# Side-chain preferences in a minibinder for an anti-sigma factor antagonist

A glycine in a short loop, flanked by valine and isoleucine, distinguished the site examined on the target, an anti-sigma factor antagonist.

Target sequence: MEHTEPLSAVVSETDGIRVVALAGEIDHQTGSILSAALDPASAPTARIAVDLRQVSFMDSSGINILVTAHNALTEAGGWLRLAAPTEAVTRALHIVGIDSVIGTSATLEQALTY

Starting sequence of the 90-residue helical minibinder: SLEVVRKVKKVLDDNVPKFEKLLEENKNLSKRAAARERAKLWIRVMGEVQQLVDEAGPLSPGIIDRIHRLILRFFARLYEFLDAHVARNN

Backbone model:
């Protein structure tokens, strides 16, 4: 059976920052992949940069997962940053206004620079 | 089971006009300040929905799917209002 993966997540670490590179679509069916990648319980780091360069779609499910992660990381003294959102993802974030709450940058390099 | 769906629908429906009013009331704010106010409303509404879901206890996959669909429709309504607001102010 041939099945196209709707969302993939590649997790790495750079200088105490967890880097989550996503590709595909984020919705209620793929949300568990995103939640697992953002789970703060798996590491002591409270700094996560999400690379959205290859994310073609995001709905309210994805937005809510990002908000939950942002709040948890902020309470732990860290941060969540979003990098390189596509036009579709940028519009979704803007509708809800989350781009004013969660740090968003045009490139991953910018999200990693502090 | 279906009662939580009705409660969630009511919370979402009641907040559609609040979002519309927010766009009008905040037209003099900077883009960032206006977006922050939208985010506050979204987070508050999603918190109410989550509380209803938590109070309902375990839910069947079908009920969970219906709730997600209601939230998606709410999101789509907000998109329509924001898109229309930009067109009117061009």
């Amino acid at each position: 059976m041939e099945h196209t993966e709707p969302l993939s997540a590649v997790v790495s670490e750079t200088d105490g920052i967890r880097v989550v590179a996503l590709a595909g679509e984020i919705d209620h069916q793929t949300g568990s992949i995103l939640s697992a990648a953002l789970d703060p319980a798996s590491a002591p780091t409270a700094r996560i940069a999400v690379d959205l360069r290859q994310v073609s779609f995001m709905d309210s499910s994805g937005i809510n997962i990002l908000v939950t992660a942002h709040n948890a990381l902020t309470e732990a003294g860290g941060w969540l940053r979003l990098a390189a959102p596509t036009e579709a993802v940028t519009r979704a974030l803007h509708i809800v206004g989350i781009d004013s709450v969660i740090g968003t940058s045009a490139t991953l390099e910018q999200a990693l620079t502090y | 089971s279906l009662e939580v769906v009705r409660k969630v629908k009511k919370v979402l429906d009641d907040n559609v006009p609040k979002f519309e009013k927010l766009l009008e009331e905040n037209k003099n704010l900077s883009k960032r300040a206006a977006a922050r106010e939208r985010a506050k409303l979204w987070i508050r509404v999603m918190g109410e929905v989550q509380q209803l879901v938590d109070e309902a206890g375990p839910l069947s996959p079908g009920i969970i799917d219906r709730i997600h669909r209601l939230i998606l429709r709410f999101f789509a309504r907000l998109y329509e209002f924001l898109d229309a607001h930009v067109a009117r102010n061009n």

All structures and all effects of substitution were computed rather than measured. Each mutant was compared with its parent sequence, the best binder design at that point.

## Phe19 to Glu

Changing phenylalanine 19 to glutamate was classified as strongly reducing predicted affinity. Phe19, in helix 1, had only grazed target Ile95, yet the mutant could not be placed reliably. That contact hardly explained the loss; the charge may have disturbed the binder's own packing.

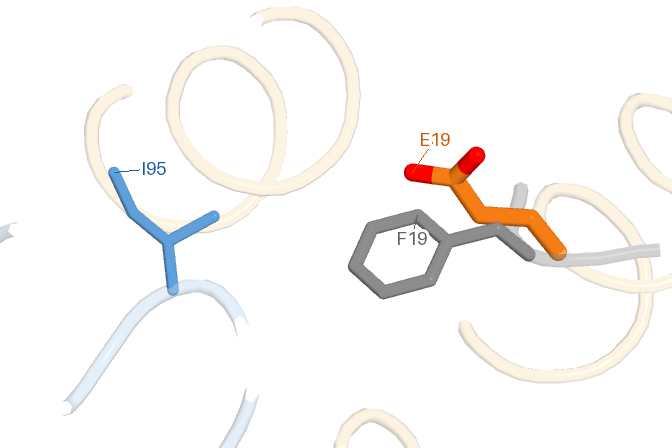
Phe19 (gray) to Glu (orange), overlaid on the parent pose beside target Ile95 (blue). These views use one predicted model apiece and draw its polar contacts as dashes; some don't hold up in repeat predictions, and the text doesn't count them.

## Ala35 to Ile, Arg38 to Met, Ile71 to Val

With alanine 35 changed to isoleucine, arginine 38 to methionine and isoleucine 71 to valine, predicted recognition was much poorer. No dependable complex emerged. Arg38, in helix 2, had hydrogen-bonded to the backbone of target His94 and Ile95, which methionine's side chain cannot reproduce. The other positions made marginal contacts, although no substitution was isolated.

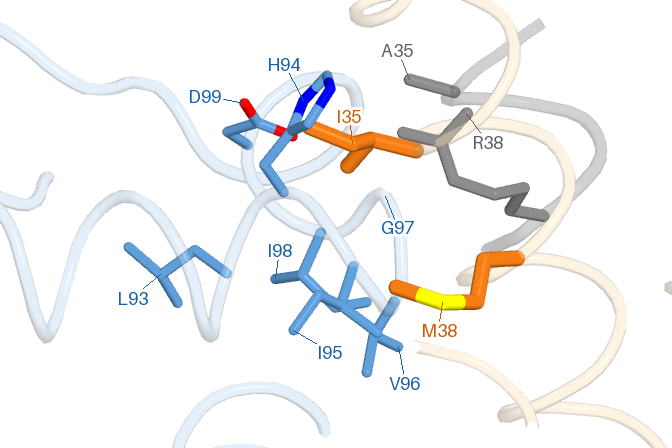
Arg38 to Met and Ala35 to Ile, overlaid on the parent pose near target His94, Ile95 and Gly97.

## Leu72 to Asn

Leucine 72 to asparagine was predicted to be highly beneficial for binding. In helix 3, leucine had rested against target Asp59. Asparagine kept that contact and added hydrogen bonds to target Asp59 and Ser60, suggesting that an amide suited this polar patch better. The substitution was carried forward.

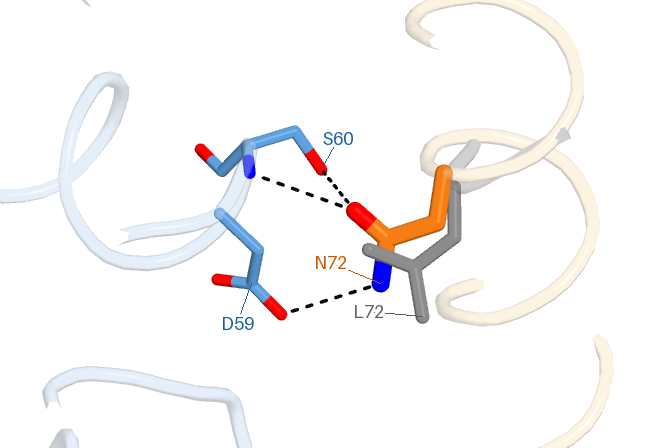
Leu72 to Asn beside target Asp59 and Ser60.

## Arg32 to Ala, Arg36 to Ala, Ile64 to Leu

Changing arginines 32 and 36 to alanine and isoleucine 64 to leucine was classed as affinity-reducing in the prediction. Position 36 lost its backbone hydrogen bond to target Ser100, and position 32 its faint contact there, possibly loosening this edge. Neither residue at position 64 engaged the target consistently.

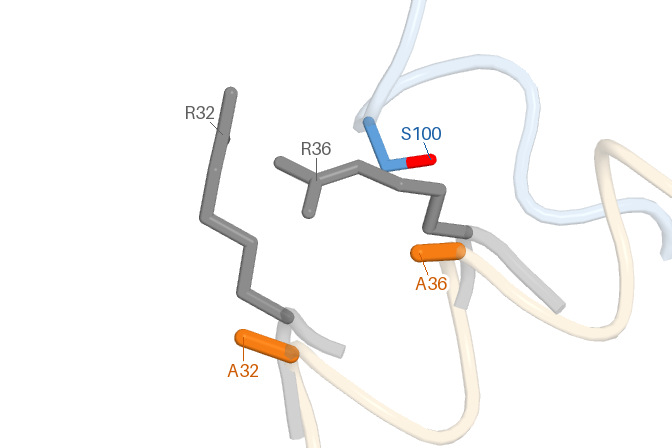
Arg36 and Arg32 to Ala near target Ser100.

## Ala39 to Thr

In the alanine 39 to threonine mutant, modelled recognition was poorer. Ala39, in helix 2, had lain against target Gly97, sharing a backbone hydrogen bond with target Val96. Threonine kept that bond and added contacts, but binder Ile43 and Leu82 lost their packing on target Ile98 and Ile95, respectively. The extra bulk may have displaced the binder.

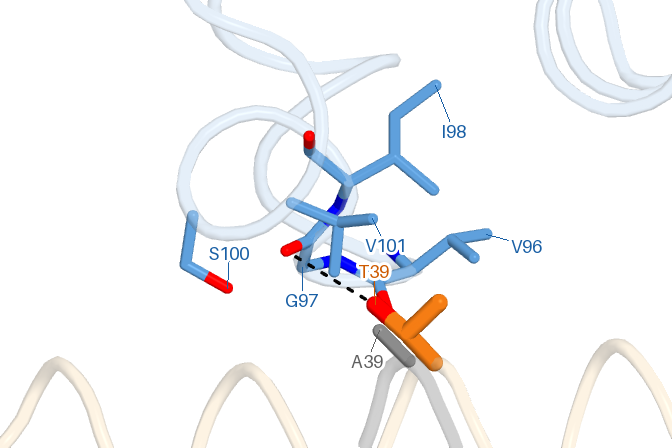
Ala39 to Thr near target Val96, Gly97 and Ile98.

## Ala35 to Tyr, Ala39 to Val, Leu82 to Pro

Together, alanine 35 to tyrosine, alanine 39 to valine and leucine 82 to proline were predicted to be severely detrimental to binding. The binder's placement became uncertain. Larger residues may have crowded target Gly97, while proline could have distorted helix 3 where Leu82 had met target Ile95.

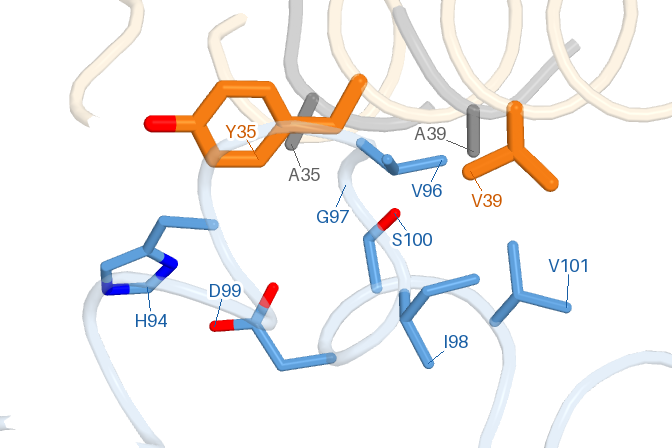
Ala39 to Val and Ala35 to Tyr around target Val96 and Gly97.

## Arg38 to Met, Asn72 to Thr

Arginine 38 to methionine with asparagine 72 to threonine was classified as sharply lowering computed affinity. No reliable arrangement was found. Both original residues had supplied hydrogen bonds, Arg38 to target His94 and Ile95, and Asn72 to target Asp59 and Ser60. Methionine lacks a side-chain donor, and threonine may have been too short.

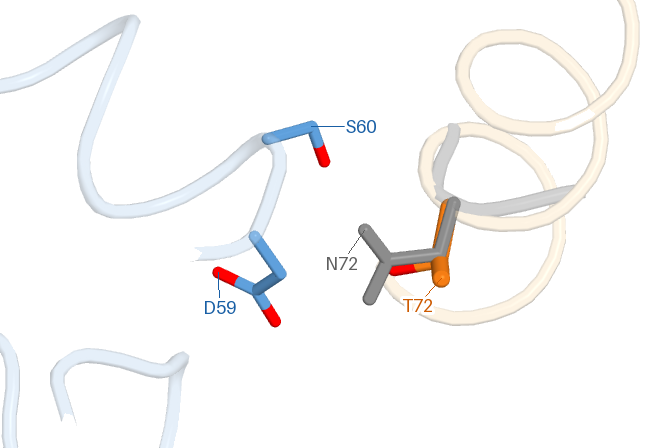
Asn72 to Thr, overlaid on the parent pose beside target Asp59 and Ser60.

## Leu78 to Met

In the leucine 78 to methionine mutant, predicted recognition was essentially intact. Both hydrophobic side chains merely brushed target Ile95 and Val96 from helix 3, consistent with a peripheral role. The parent sequence was retained.

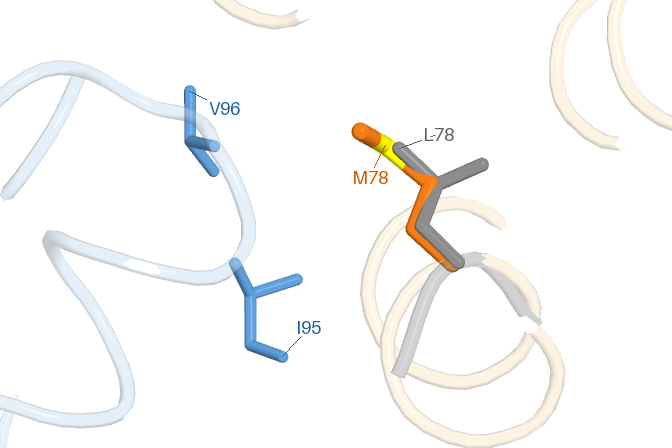
Leu78 to Met near target Ile95 and Val96.

## Asp65 to Lys, Ile71 to Leu

Aspartate 65 to lysine with isoleucine 71 to leucine was expected to impair binding. Lysine lost the hydrogen bond that aspartate had made to target His28, while position 71 remained marginal. Binder Phe75 also ceased packing against target Ser60. Either substitution could have contributed.

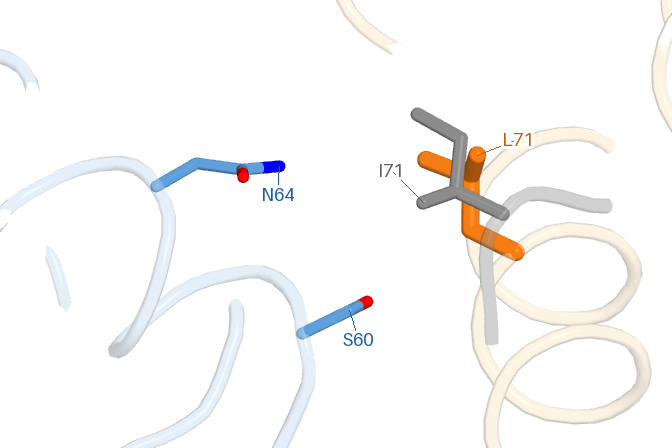
Ile71 to Leu near target Ser60 and Asn64.

## Met46 to His, Asp65 to Phe

Methionine 46 to histidine with aspartate 65 to phenylalanine was computed to be strongly affinity-reducing. The complex could not be modelled with confidence. Flexible Met46 had fitted against target Asn64, and Asp65 had bonded to target His28; rigid rings may have suited one or both sites poorly.

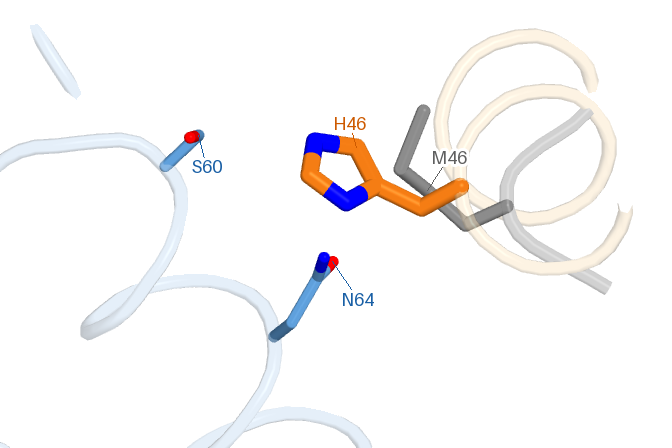
Met46 to His near target Ser60 and Asn64.

## Arg32 to Val, Phe75 to Ser

With arginine 32 changed to valine and phenylalanine 75 to serine, predicted recognition was far poorer. No convincing orientation remained. Arg32 had been peripheral, whereas Phe75, in helix 3, had covered target Ser60, Ile63, Ala92, Ile95 and Val96. Serine probably could not fill this largely nonpolar surface, although it was not tested alone.

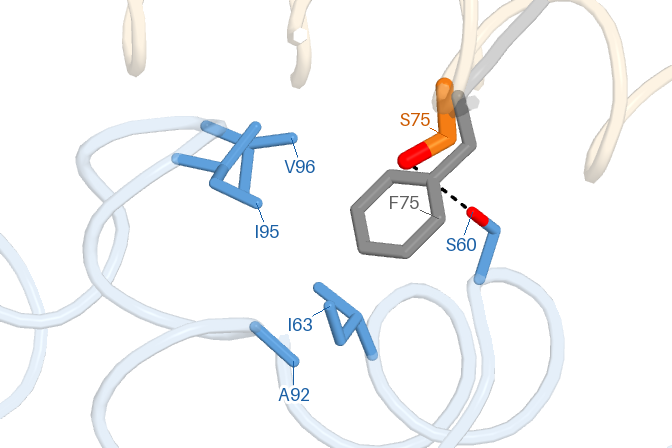
Phe75 to Ser among target Ile63, Ala92, Ile95 and Val96.

## Leu78 to Gln, Leu82 to Tyr

Leucine 78 to glutamine with leucine 82 to tyrosine was predicted to benefit binding. Tyr82 preserved packing on target Ile95 and added packing and a hydrogen bond with target His94, plausibly because it combines a ring with a hydroxyl. Gln78 only skimmed target Ile95. Both were carried forward, their effects unseparated.

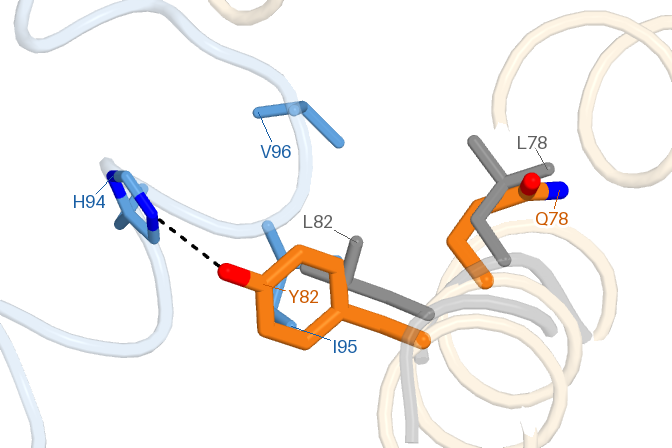
Leu82 to Tyr and Leu78 to Gln beside target His94, Ile95 and Val96.

## Ala35 to Leu, Phe75 to Ile

Alanine 35 to leucine with phenylalanine 75 to isoleucine was classified as greatly reducing predicted affinity. Ile75 retained packing only on target Ser60, apparently lacking the ring's reach. Leu35 settled against target His94 and Gly97, while binder Tyr82 lost its hold on that histidine.

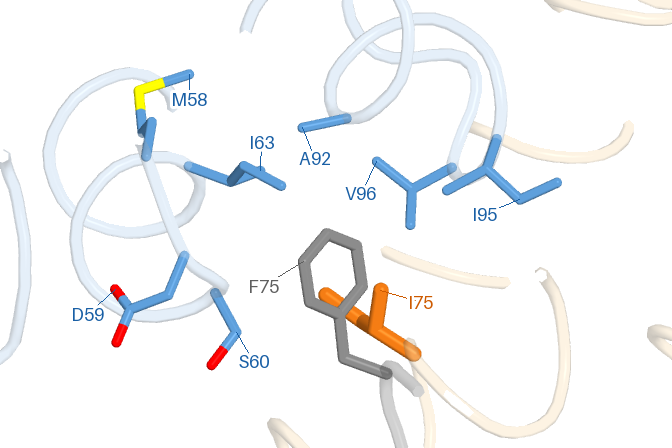
Phe75 to Ile near target Ser60, Ile63 and Val96.

## Trp42 to Val, Phe75 to Asp

In the mutant combining tryptophan 42 to valine and phenylalanine 75 to aspartate, modelled recognition was much poorer. No trustworthy complex resulted. Trp42, in helix 2, had hydrogen-bonded to target Asn64 and, like Phe75, covered target Ile63 and Val96. Removing both rings and introducing charge probably dismantled the hydrophobic centre.

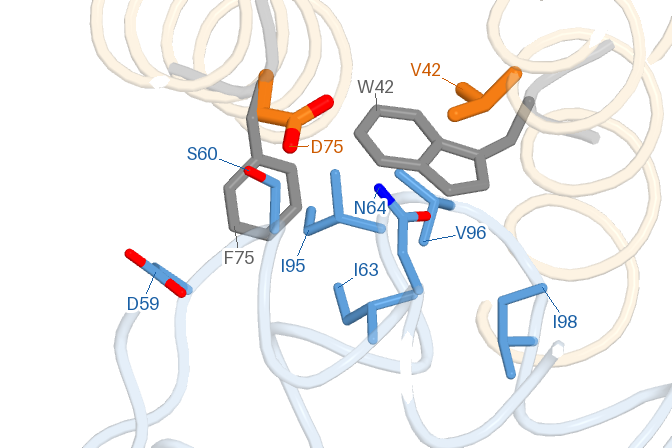
Phe75 to Asp and Trp42 to Val, overlaid on the parent pose near target Ile63, Asn64 and Val96.

## Ala39 to Leu

Alanine 39 to leucine was predicted to be detrimental to binding. Leucine reached target Ile98 and Val101, but binder Arg36, Arg38 and Ile43 lost contacts with target Ser100, Val96 and Ile98, respectively. As with threonine, local gains seemed to cost contacts elsewhere.

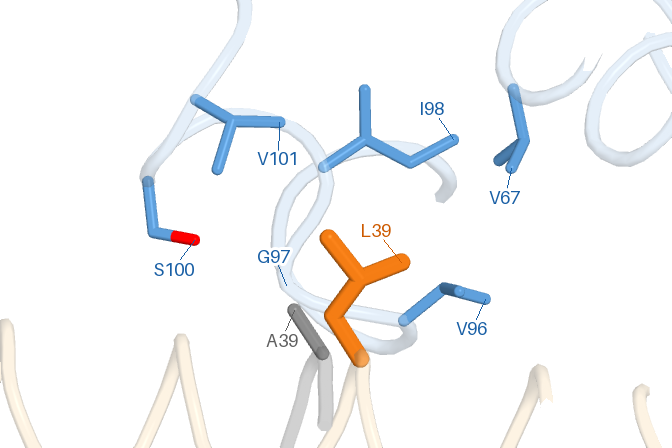
Ala39 to Leu near target Gly97, Ile98 and Val101.

## Arg32 to Ser, Ala39 to Tyr, His68 to Leu

Arginine 32 to serine, alanine 39 to tyrosine and histidine 68 to leucine were jointly classed as lowering computed affinity. Tyr39 extended to target Val67, but the contacts lost with Leu39 disappeared again. Leu68 gave up histidine's hydrogen bond to target Ser61 and its packing on target His28. Position 32 stayed peripheral.

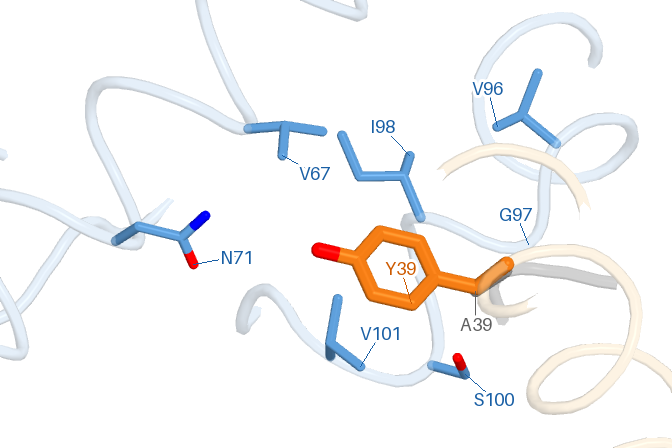
Ala39 to Tyr near target Val67, Gly97 and Val101.

## Asp65 to Asn, Tyr82 to Gln

With aspartate 65 changed to asparagine and tyrosine 82 to glutamine, predicted recognition was poorer. Their respective hydrogen bonds to target His28 and His94 were lost, although Gln82 still lay against target Ile95. Polarity alone apparently did not preserve these bonds.

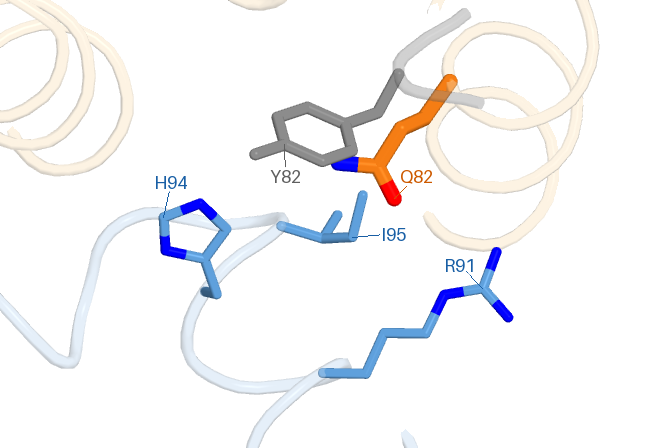
Tyr82 to Gln near target His94 and Ile95.

## Lys31 to Pro, Gln78 to Leu, Tyr79 to Ala

Lysine 31 to proline, glutamine 78 to leucine and tyrosine 79 to alanine were together expected to benefit binding. Ala79 gave up packing on target Arg91 but still met target Ile95, which binder Phe75 regained while leaving target Asp59 and Ser60. Leu78 remained marginal, and position 31 had no stable contact before or after. Helix 3 may have settled differently, but the contacts did not clearly explain the gain. All three were kept.

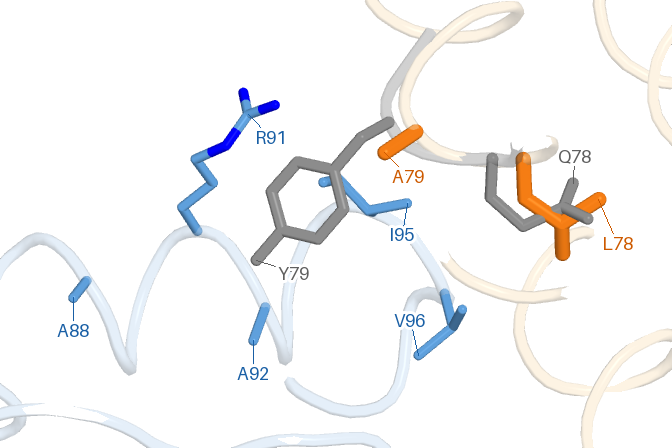
Tyr79 to Ala and Gln78 to Leu near target Arg91, Ile95 and Val96.

## The resulting design

This last mutant was the best overall, with predicted binding far better than that of the start. It carried Pro31, Asn72, Ala79 and Tyr82, with Leu78 restored.

Final sequence: SLEVVRKVKKVLDDNVPKFEKLLEENKNLSPRAAARERAKLWIRVMGEVQQLVDEAGPLSPGIIDRIHRLINRFFARLAEFYDAHVARNN

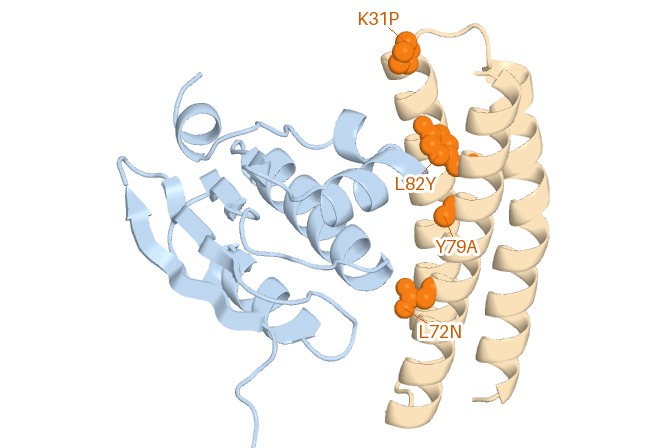
The final complex, with the target pale blue, the binder pale orange and side chains differing from the start as orange spheres.

The predictions favored an aromatic centre, binder Trp42 and Phe75, over target Ile63 and Val96, supported by nonpolar Ile43 and Met46. Around it they favored hydrogen-bonding side chains, most clearly Asn72 against target Asp59 and Ser60. Evidence from combined substitutions also supported Arg38 at the backbone of target His94 and Ile95, Tyr82 at target His94, and Asp65 and His68 near target His28. A small residue sufficed at binder position 79, and binder Asp83 formed a salt bridge with target Arg91 in the final model.

Opposite target Gly97, the predictions preferred alanine at binder position 39 to every larger residue tried, even those that added contacts. They also disfavored glutamate at binder position 19 and combinations that removed the central rings, stripped the surrounding hydrogen bonds or placed proline in helix 3.